# A nanobody against a Chloroflexota HIT domain-containing protein

Target, the HIT domain-containing protein: MISSSQAMNSCVTIFSEGSFAEEAYMTDFSPLEDGTFVSVLNGDAPGTVIARDVIKRFAIIECLHPEAAVHWLAIPYEPVPSIEELEKNDRERFLGLMDFAVSEAKSRADEYPALAQGFTIKFHFGAYETVPHAKLHILSSE

Starting nanobody: QVQLVESGGGLVQAGGSLRLSCAASGSVWHVTMQGWYRQAPGKQRELVAAINTFKDELYADSVKGRFTLSRDNAKNTVYLQMNSLKPEDTAVYYCNVDNTNWYWGQGTQVTVSS

Co-folded model of the target and the binder:
Amino acid sequence: MISSSQAMNSCVTIFSEGSFAEEAYMTDFSPLEDGTFVSVLNGDAPGTVIARDVIKRFAIIECLHPEAAVHWLAIPYEPVPSIEELEKNDRERFLGLMDFAVSEAKSRADEYPALAQGFTIKFHFGAYETVPHAKLHILSSE
Amino acid sequence: QVQLVESGGGLVQAGGSLRLSCAASGSVWHVTMQGWYRQAPGKQRELVAAINTFKDELYADSVKGRFTLSRDNAKNTVYLQMNSLKPEDTAVYYCNVDNTNWYWGQGTQVTVSS
């Protein structure tokens, strides 16, 4: 059961304290540092992990309050504050995340028919989001 | 529902070879990561080998040069070829297919005698 003390972001739940069962699949991430998405990856917060690439250290998670039939976030494991900072400081890492997001969206059209109709990948430059973690939004056309 | 069936484990003498198989059935259309983990008694489960959709490969240092991942898409099967086996390789080996969920097989025992 999810704690009643949680705060809500459009895509993830922000916890003040408390944790869920440990994840069955360990990563190198620490859940101690402002890592709401990292907490989802570690199983310390509610959320659905669509994909993990433990070599490239990328993941896809579902947005809790989707704006489309498919609304996913493609994220690096590391908690870089924004996609703008990622692009500025490590362009190759940013392009790799884009490639990952595109590849995963294309490959999953059989499981998620809405993606077969088309999708948008978008991100925000210059704006600080509530969750300071670089992310690409994958949104199905419907 | 996805089922993973590991096979190919057993008892082998040091220096020998085994080929582990992980056959997947059910609704497994896309696999982001394929890999093998192992766990010896009293130790933590450790990554042995993994491959992603970009064909990047990762091997534990202890198995580099001796173990090789491969897959046969027609049979929906992932293999771990284990050569030059050592007693230290004795463990239960688990297949992992990281599609849309965390999914593990039941494990297959590998025992390497000296």

The site on the target comprised a strand (Ile50 to Asp53), the loop after it (Val54 to Lys56), and a helical face running from Asp99 to Glu111. Residues are numbered sequentially along each chain, with no antibody scheme. All structures and binding effects here were predicted by computation, not measured in a laboratory. Each trial was compared with the parent sequence, the best design up to that point.

## Facing the target's strand

As a result of M33L, predicted affinity fell. Binder Met33, in CDR1, had packed against target Asp53, Val54 and Ile55, whereas the leucine variant could not be placed reliably. Leucine is branched and less flexible, and may have fitted this stretch poorly.

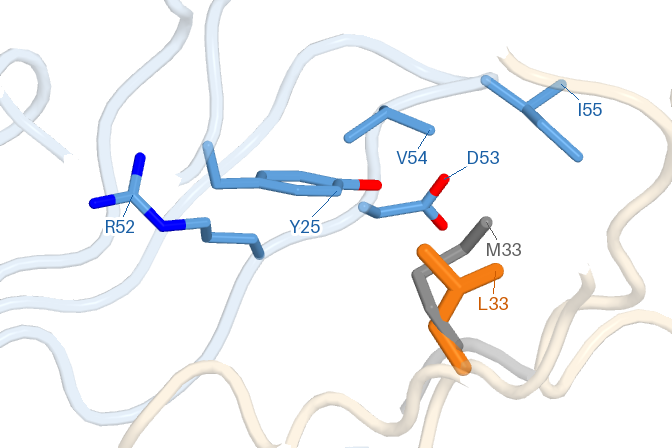
M33L laid onto the parent pose near target Arg52 to Ile55, with the old side chain gray, the new one orange and target residues blue. Here and below, any dashes link polar atoms that lie close in one sampled model; the description keeps to bonds found in a majority of the models.

D98Y lowered the computed affinity. Binder Asp98, in CDR3, had rested against target Arg52, and the variant had no dependable bound structure. Trading a small acid for a bulky neutral ring probably removed a useful attraction to the arginine.

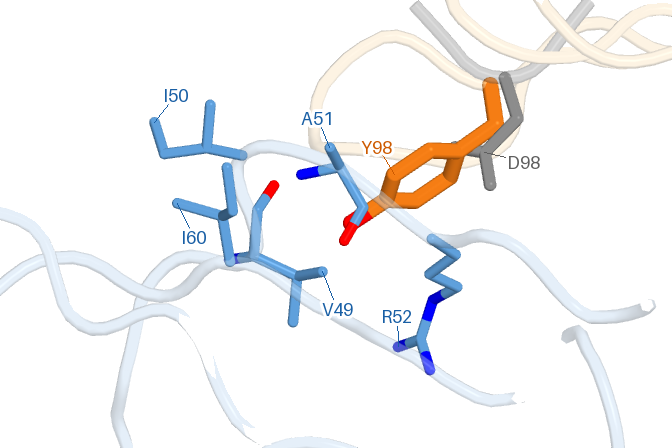
D98Y laid onto the parent pose near target Ile50, Ala51 and Arg52.

## Polar contacts with helix and strand

Following H30S+T100L, the modelled complex showed impaired binding. Binder His30 (CDR1) had hydrogen-bonded to target Glu104 and lain against Ser107 and Arg108, while binder Thr100 (CDR3) only grazed target Val49 and Ile50. Serine may have been too short to replace the histidine, but the variant's position was uncertain and neither substitution was tested alone.

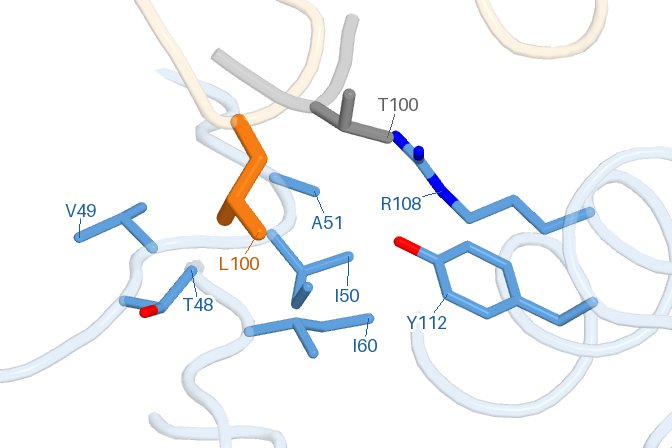
T100L laid onto the parent pose near target Val49, Ile50 and Arg108.

With N52I+N99W, the nanobody was predicted to bind more weakly, and no convincing complex emerged. Binder Asn52 (CDR2) had hydrogen-bonded to target Asp53 and packed against Ile55, and binder Asn99 (CDR3) had hydrogen-bonded to target Arg108. Both amides gave way to hydrophobic side chains, so either loss could have been responsible.

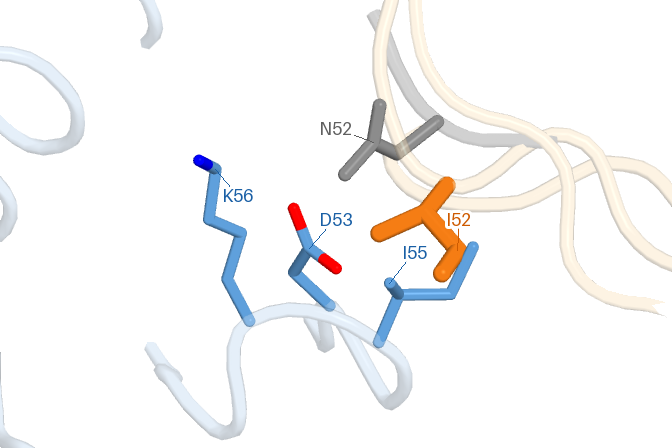
N52I laid onto the parent pose near target Asp53, Ile55 and Lys56.

## The two ends of the helical face

W29R gave a better binder in the prediction. Binder Trp29, in CDR1, had scarcely reached target Glu111. Arginine packed against it, and binder His30 added packing against target Glu104. A positive side chain plausibly suited this acidic edge better than tryptophan, although no salt bridge appeared. This variant became the parent sequence.

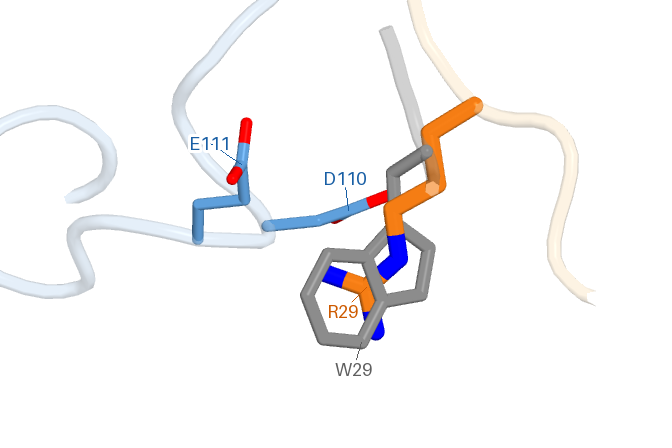
W29R beside target Asp110 and Glu111.

As a result of F54Y, computed affinity stayed about the same. Binder Phe54, in CDR2, had packed against target Lys56, Asp99, Phe100 and Ser103. Tyrosine kept the Lys56 contact and exchanged the rest for a hydrogen bond to target Asp99. Binder His30 also left target Glu104, hydrogen-bonding instead to Asp110 and the Ser107 backbone and touching Glu111. Gains and losses apparently cancelled, and Phe54 was retained.

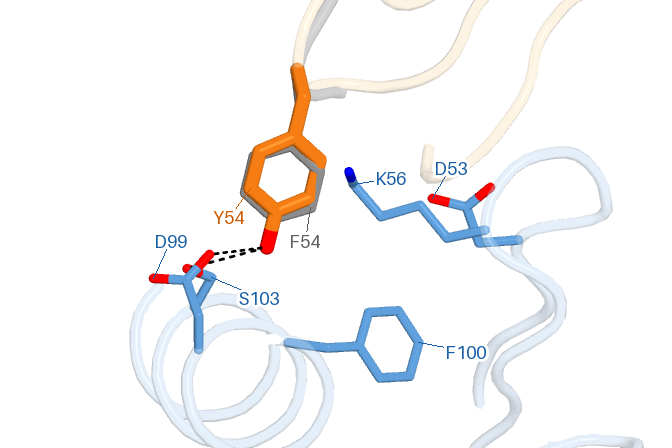
F54Y near target Lys56, Asp99, Phe100 and Ser103, with the old binder laid onto the new pose.

## Where CDR1 and CDR3 meet the target

M33D+T100L lowered predicted affinity sharply, leaving no reliable binding mode. Binder Met33 had covered target Asp53 to Ile55, and in this parent binder Thr100 hydrogen-bonded to target Arg108. Aspartate near target Asp53 may have been repelled, and leucine had no hydroxyl to offer the arginine. The two effects could not be separated.

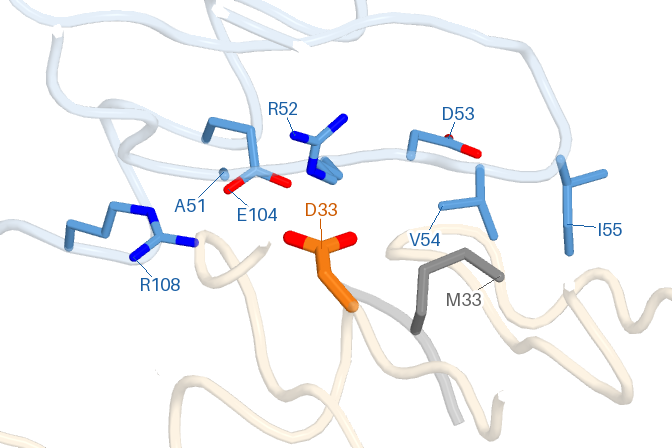
M33D near target Arg52, Asp53, Val54 and Ile55.

Following R29G+N99G, the complex showed improved binding in the model. Binder Gly29 made only marginal contact with target Glu111, where arginine had packed. Binder Asn99 had by then only brushed target Ile50 and Arg108, but Gly99 hydrogen-bonded to Arg108 through its backbone. Binder Ala50 gained contact with target Ile55, and binder Asp98 with target Ala51 and Arg52, while binder His30 lost its packing on target Glu104. The glycines may have let the loops settle closer, though this trial could not apportion the gain. Both were carried forward.

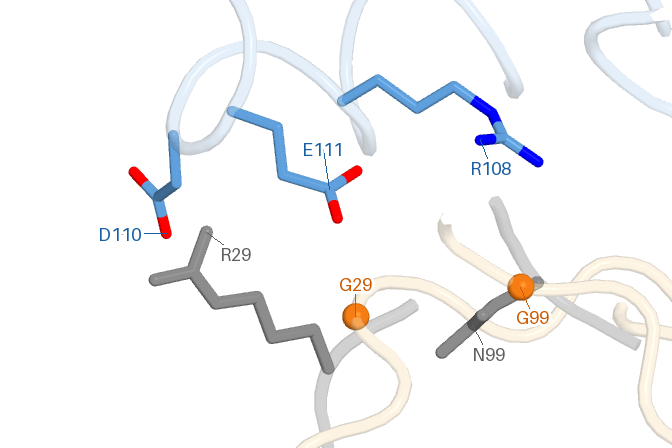
R29G+N99G near target Arg108, Asp110 and Glu111.

After T32D, the nanobody was expected to bind far more weakly. Binder Thr32, in CDR1, had bridged strand and helix, packing against target Ala51, Asp53 and Glu104 and hydrogen-bonding to Glu104 and Arg108. The variant could not be positioned with confidence. A carboxylate between two target acids was probably repelled, where a small neutral hydroxyl could serve both acid and base.

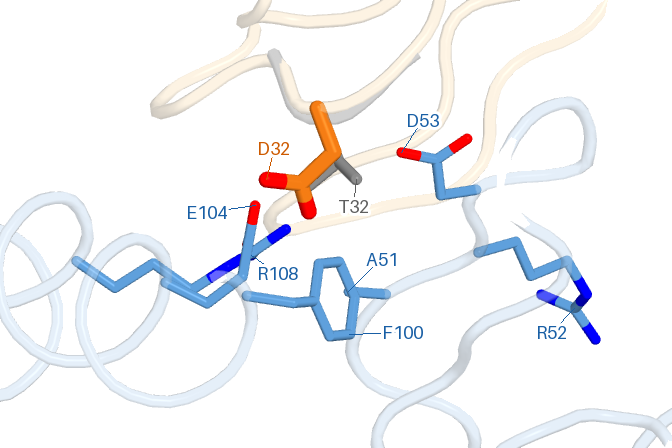
T32D laid onto the parent pose among target Ala51, Asp53, Glu104 and Arg108.

## CDR2 and its neighbors

A50V+F54N made a worse binder by prediction. In CDR2, binder Val50 touched target Ile55 just as alanine had. Binder Asn54 kept contact with target Lys56 but lost the ring's packing against Asp99, Phe100 and Ser103. That loss was the likelier cause, although the valine could not be excluded.

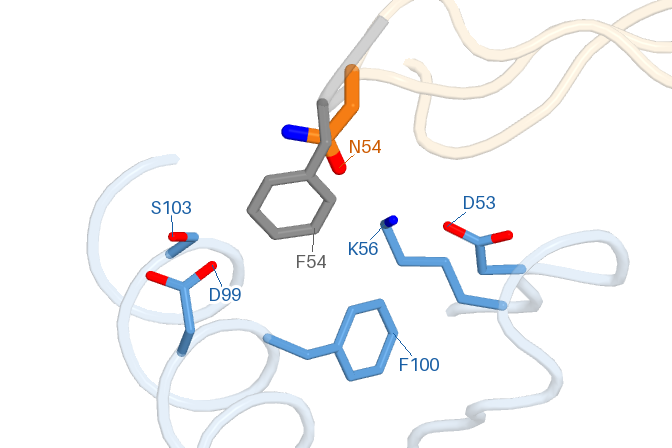
F54N near target Lys56, Asp99, Phe100 and Ser103.

As a result of T32R+N52Q, much of the predicted affinity was lost, and no trustworthy structure was obtained. Binder Thr32 had hydrogen-bonded to target Glu104 and Arg108, and binder Asn52 to target Asp53. Both replacements were longer and may have overfilled these close contacts, with arginine also bringing a positive charge near target Arg108.

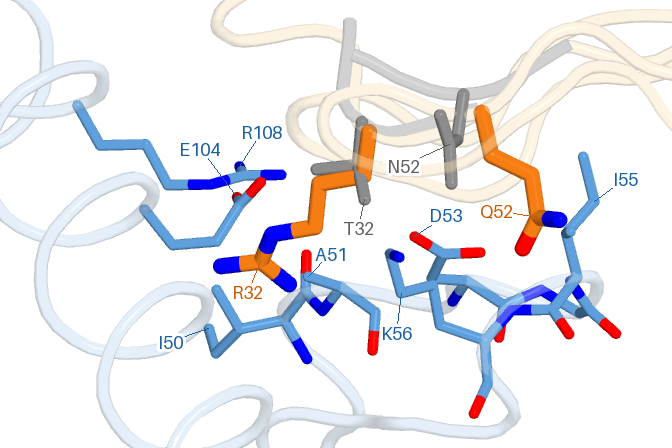
T32R+N52Q laid onto the parent pose near target Asp53, Ile55, Glu104 and Arg108.

## Contacts around the rim

H30S+W102L greatly reduced computed affinity and left the binding mode unresolved. Binder His30 had engaged target Glu104, Ser107 and Arg108, and binder Trp102 (CDR3) had lain against target Arg52. Aromatic rings pair well with arginine, so losing either ring could have mattered. Both variants containing H30S fared poorly, but each carried another substitution.

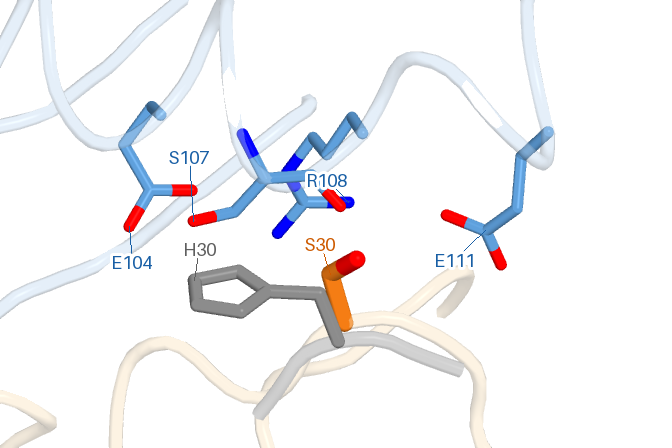
H30S laid onto the parent pose near target Glu104, Ser107, Arg108 and Glu111.

Following G29R, the predicted complex showed impaired binding. Binder Gly29 had hardly touched target Glu111, and the restored arginine formed a salt bridge to target Asp110. However, binder Ala50 lost contact with target Ile55, and binder Phe54 with target Phe100 and Ser103. The salt bridge may have drawn the nanobody away from its CDR2 packing. Arginine had outranked tryptophan earlier, but with binder Gly99 present, glycine outranked arginine.

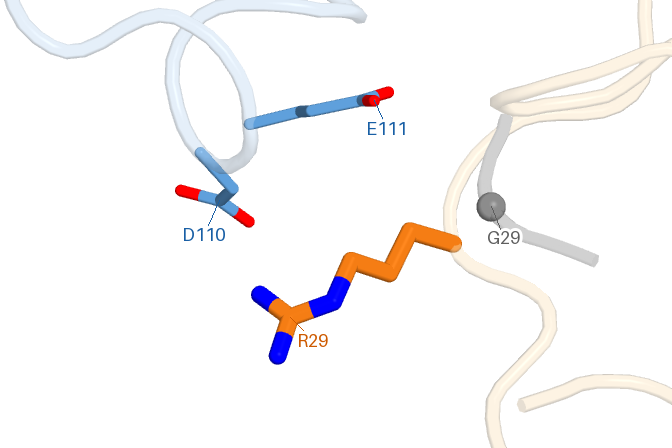
G29R beside target Asp110 and Glu111.

## Along the target's loop and beside it

With A50Q+D56S, the nanobody was predicted to bind much more weakly, and its placement became uncertain. Binder Ala50 and Asp56, both in CDR2, had packed against target Ile55, and Asp56 had formed a salt bridge with target Lys56. Serine removed that charge pairing, while glutamine may have crowded the isoleucine.

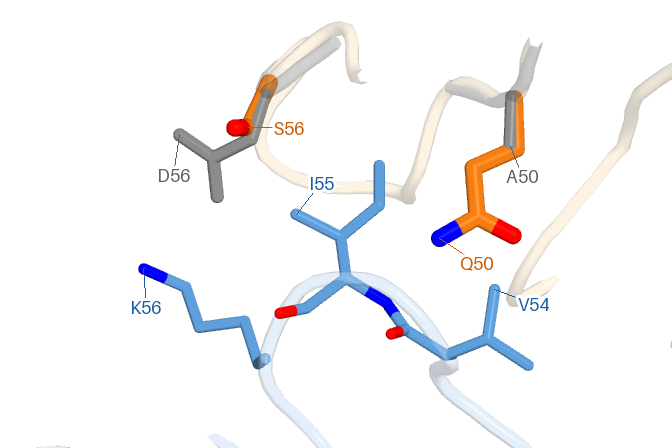
A50Q+D56S laid onto the parent pose near target Val54, Ile55 and Lys56.

M33S gave a far better binder in the model. Where binder Met33 had packed against target Asp53 to Ile55, serine hydrogen-bonded to the backbone of target Arg52 and Val54. Binder Thr32 gained packing against target Arg52, and binder Asp98 gained a salt bridge to target Arg108. The exposed backbone seemed to suit a small, neutral hydrogen-bond donor, which neither leucine nor aspartate had provided. This variant became the parent sequence.

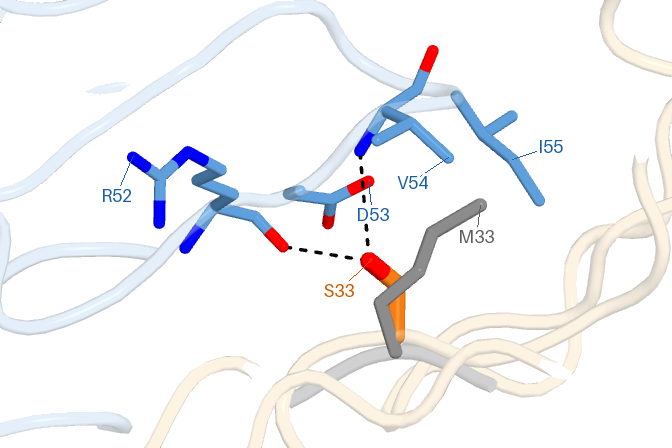
M33S beside target Arg52, Asp53, Val54 and Ile55.

As a result of F54H+G99T, predicted affinity dropped steeply, with no credible bound arrangement. Binder Phe54 had packed against target Asp99, Phe100 and Ser103, and the backbone of binder Gly99 had hydrogen-bonded to target Arg108. Histidine offered a smaller, more polar ring, and branched threonine may have hindered the backbone's approach. Either could have accounted for the drop.

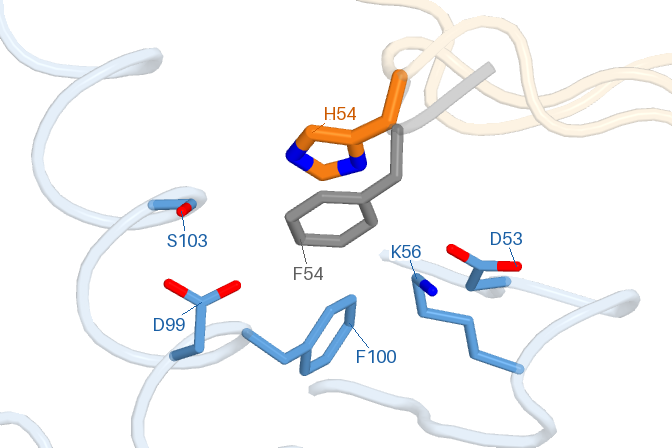
F54H near target Lys56, Asp99, Phe100 and Ser103.

## What the target wants from a binder

The best design carried W29G+M33S+N99G. It was predicted to bind far better than the starting nanobody, with a confidently modelled interface.

Final nanobody: QVQLVESGGGLVQAGGSLRLSCAASGSVGHVTSQGWYRQAPGKQRELVAAINTFKDELYADSVKGRFTLSRDNAKNTVYLQMNSLKPEDTAVYYCNVDGTNWYWGQGTQVTVSS

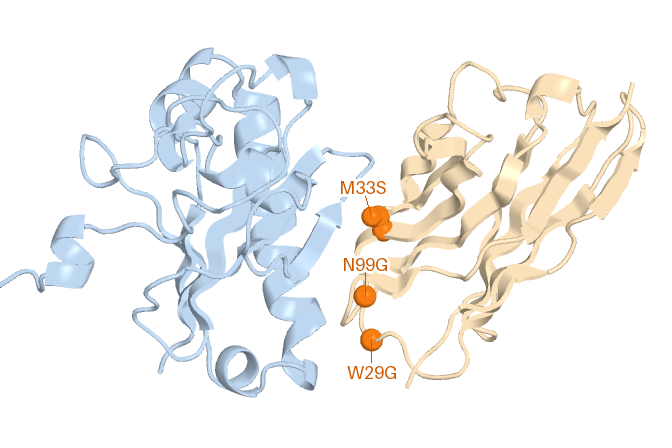
The final complex, with the target pale blue, the binder pale orange and the side chains that differ from the start as orange spheres.

The predictions favored small, neutral hydroxyl side chains at the center: binder Ser33 against the backbone of target Arg52 and Val54, and binder Thr32 between target Glu104 and Arg108. Glycine was preferred at binder position 29, and the best design also used glycine at binder position 99, whose backbone bonded to target Arg108.

Around this center, the predictions favored keeping an acid at binder position 98 for target Arg52 and Arg108, and a large aromatic ring, phenylalanine or tyrosine, at binder position 54 near the helix. Other binder contacts had support only from paired substitutions or from the modelled structure. These were His30 with target Glu104, Asn52 with target Asp53, Asp56 with target Lys56, Ala50 and Leu58 with target Ile55, Thr100 with target Glu111, and Trp102 with target Arg52.

The predictions argued against charge or bulk at binder positions 32 and 33, against hydrophobic replacements for the polar contacts, and against gaining a salt bridge at the rim at the cost of packing elsewhere.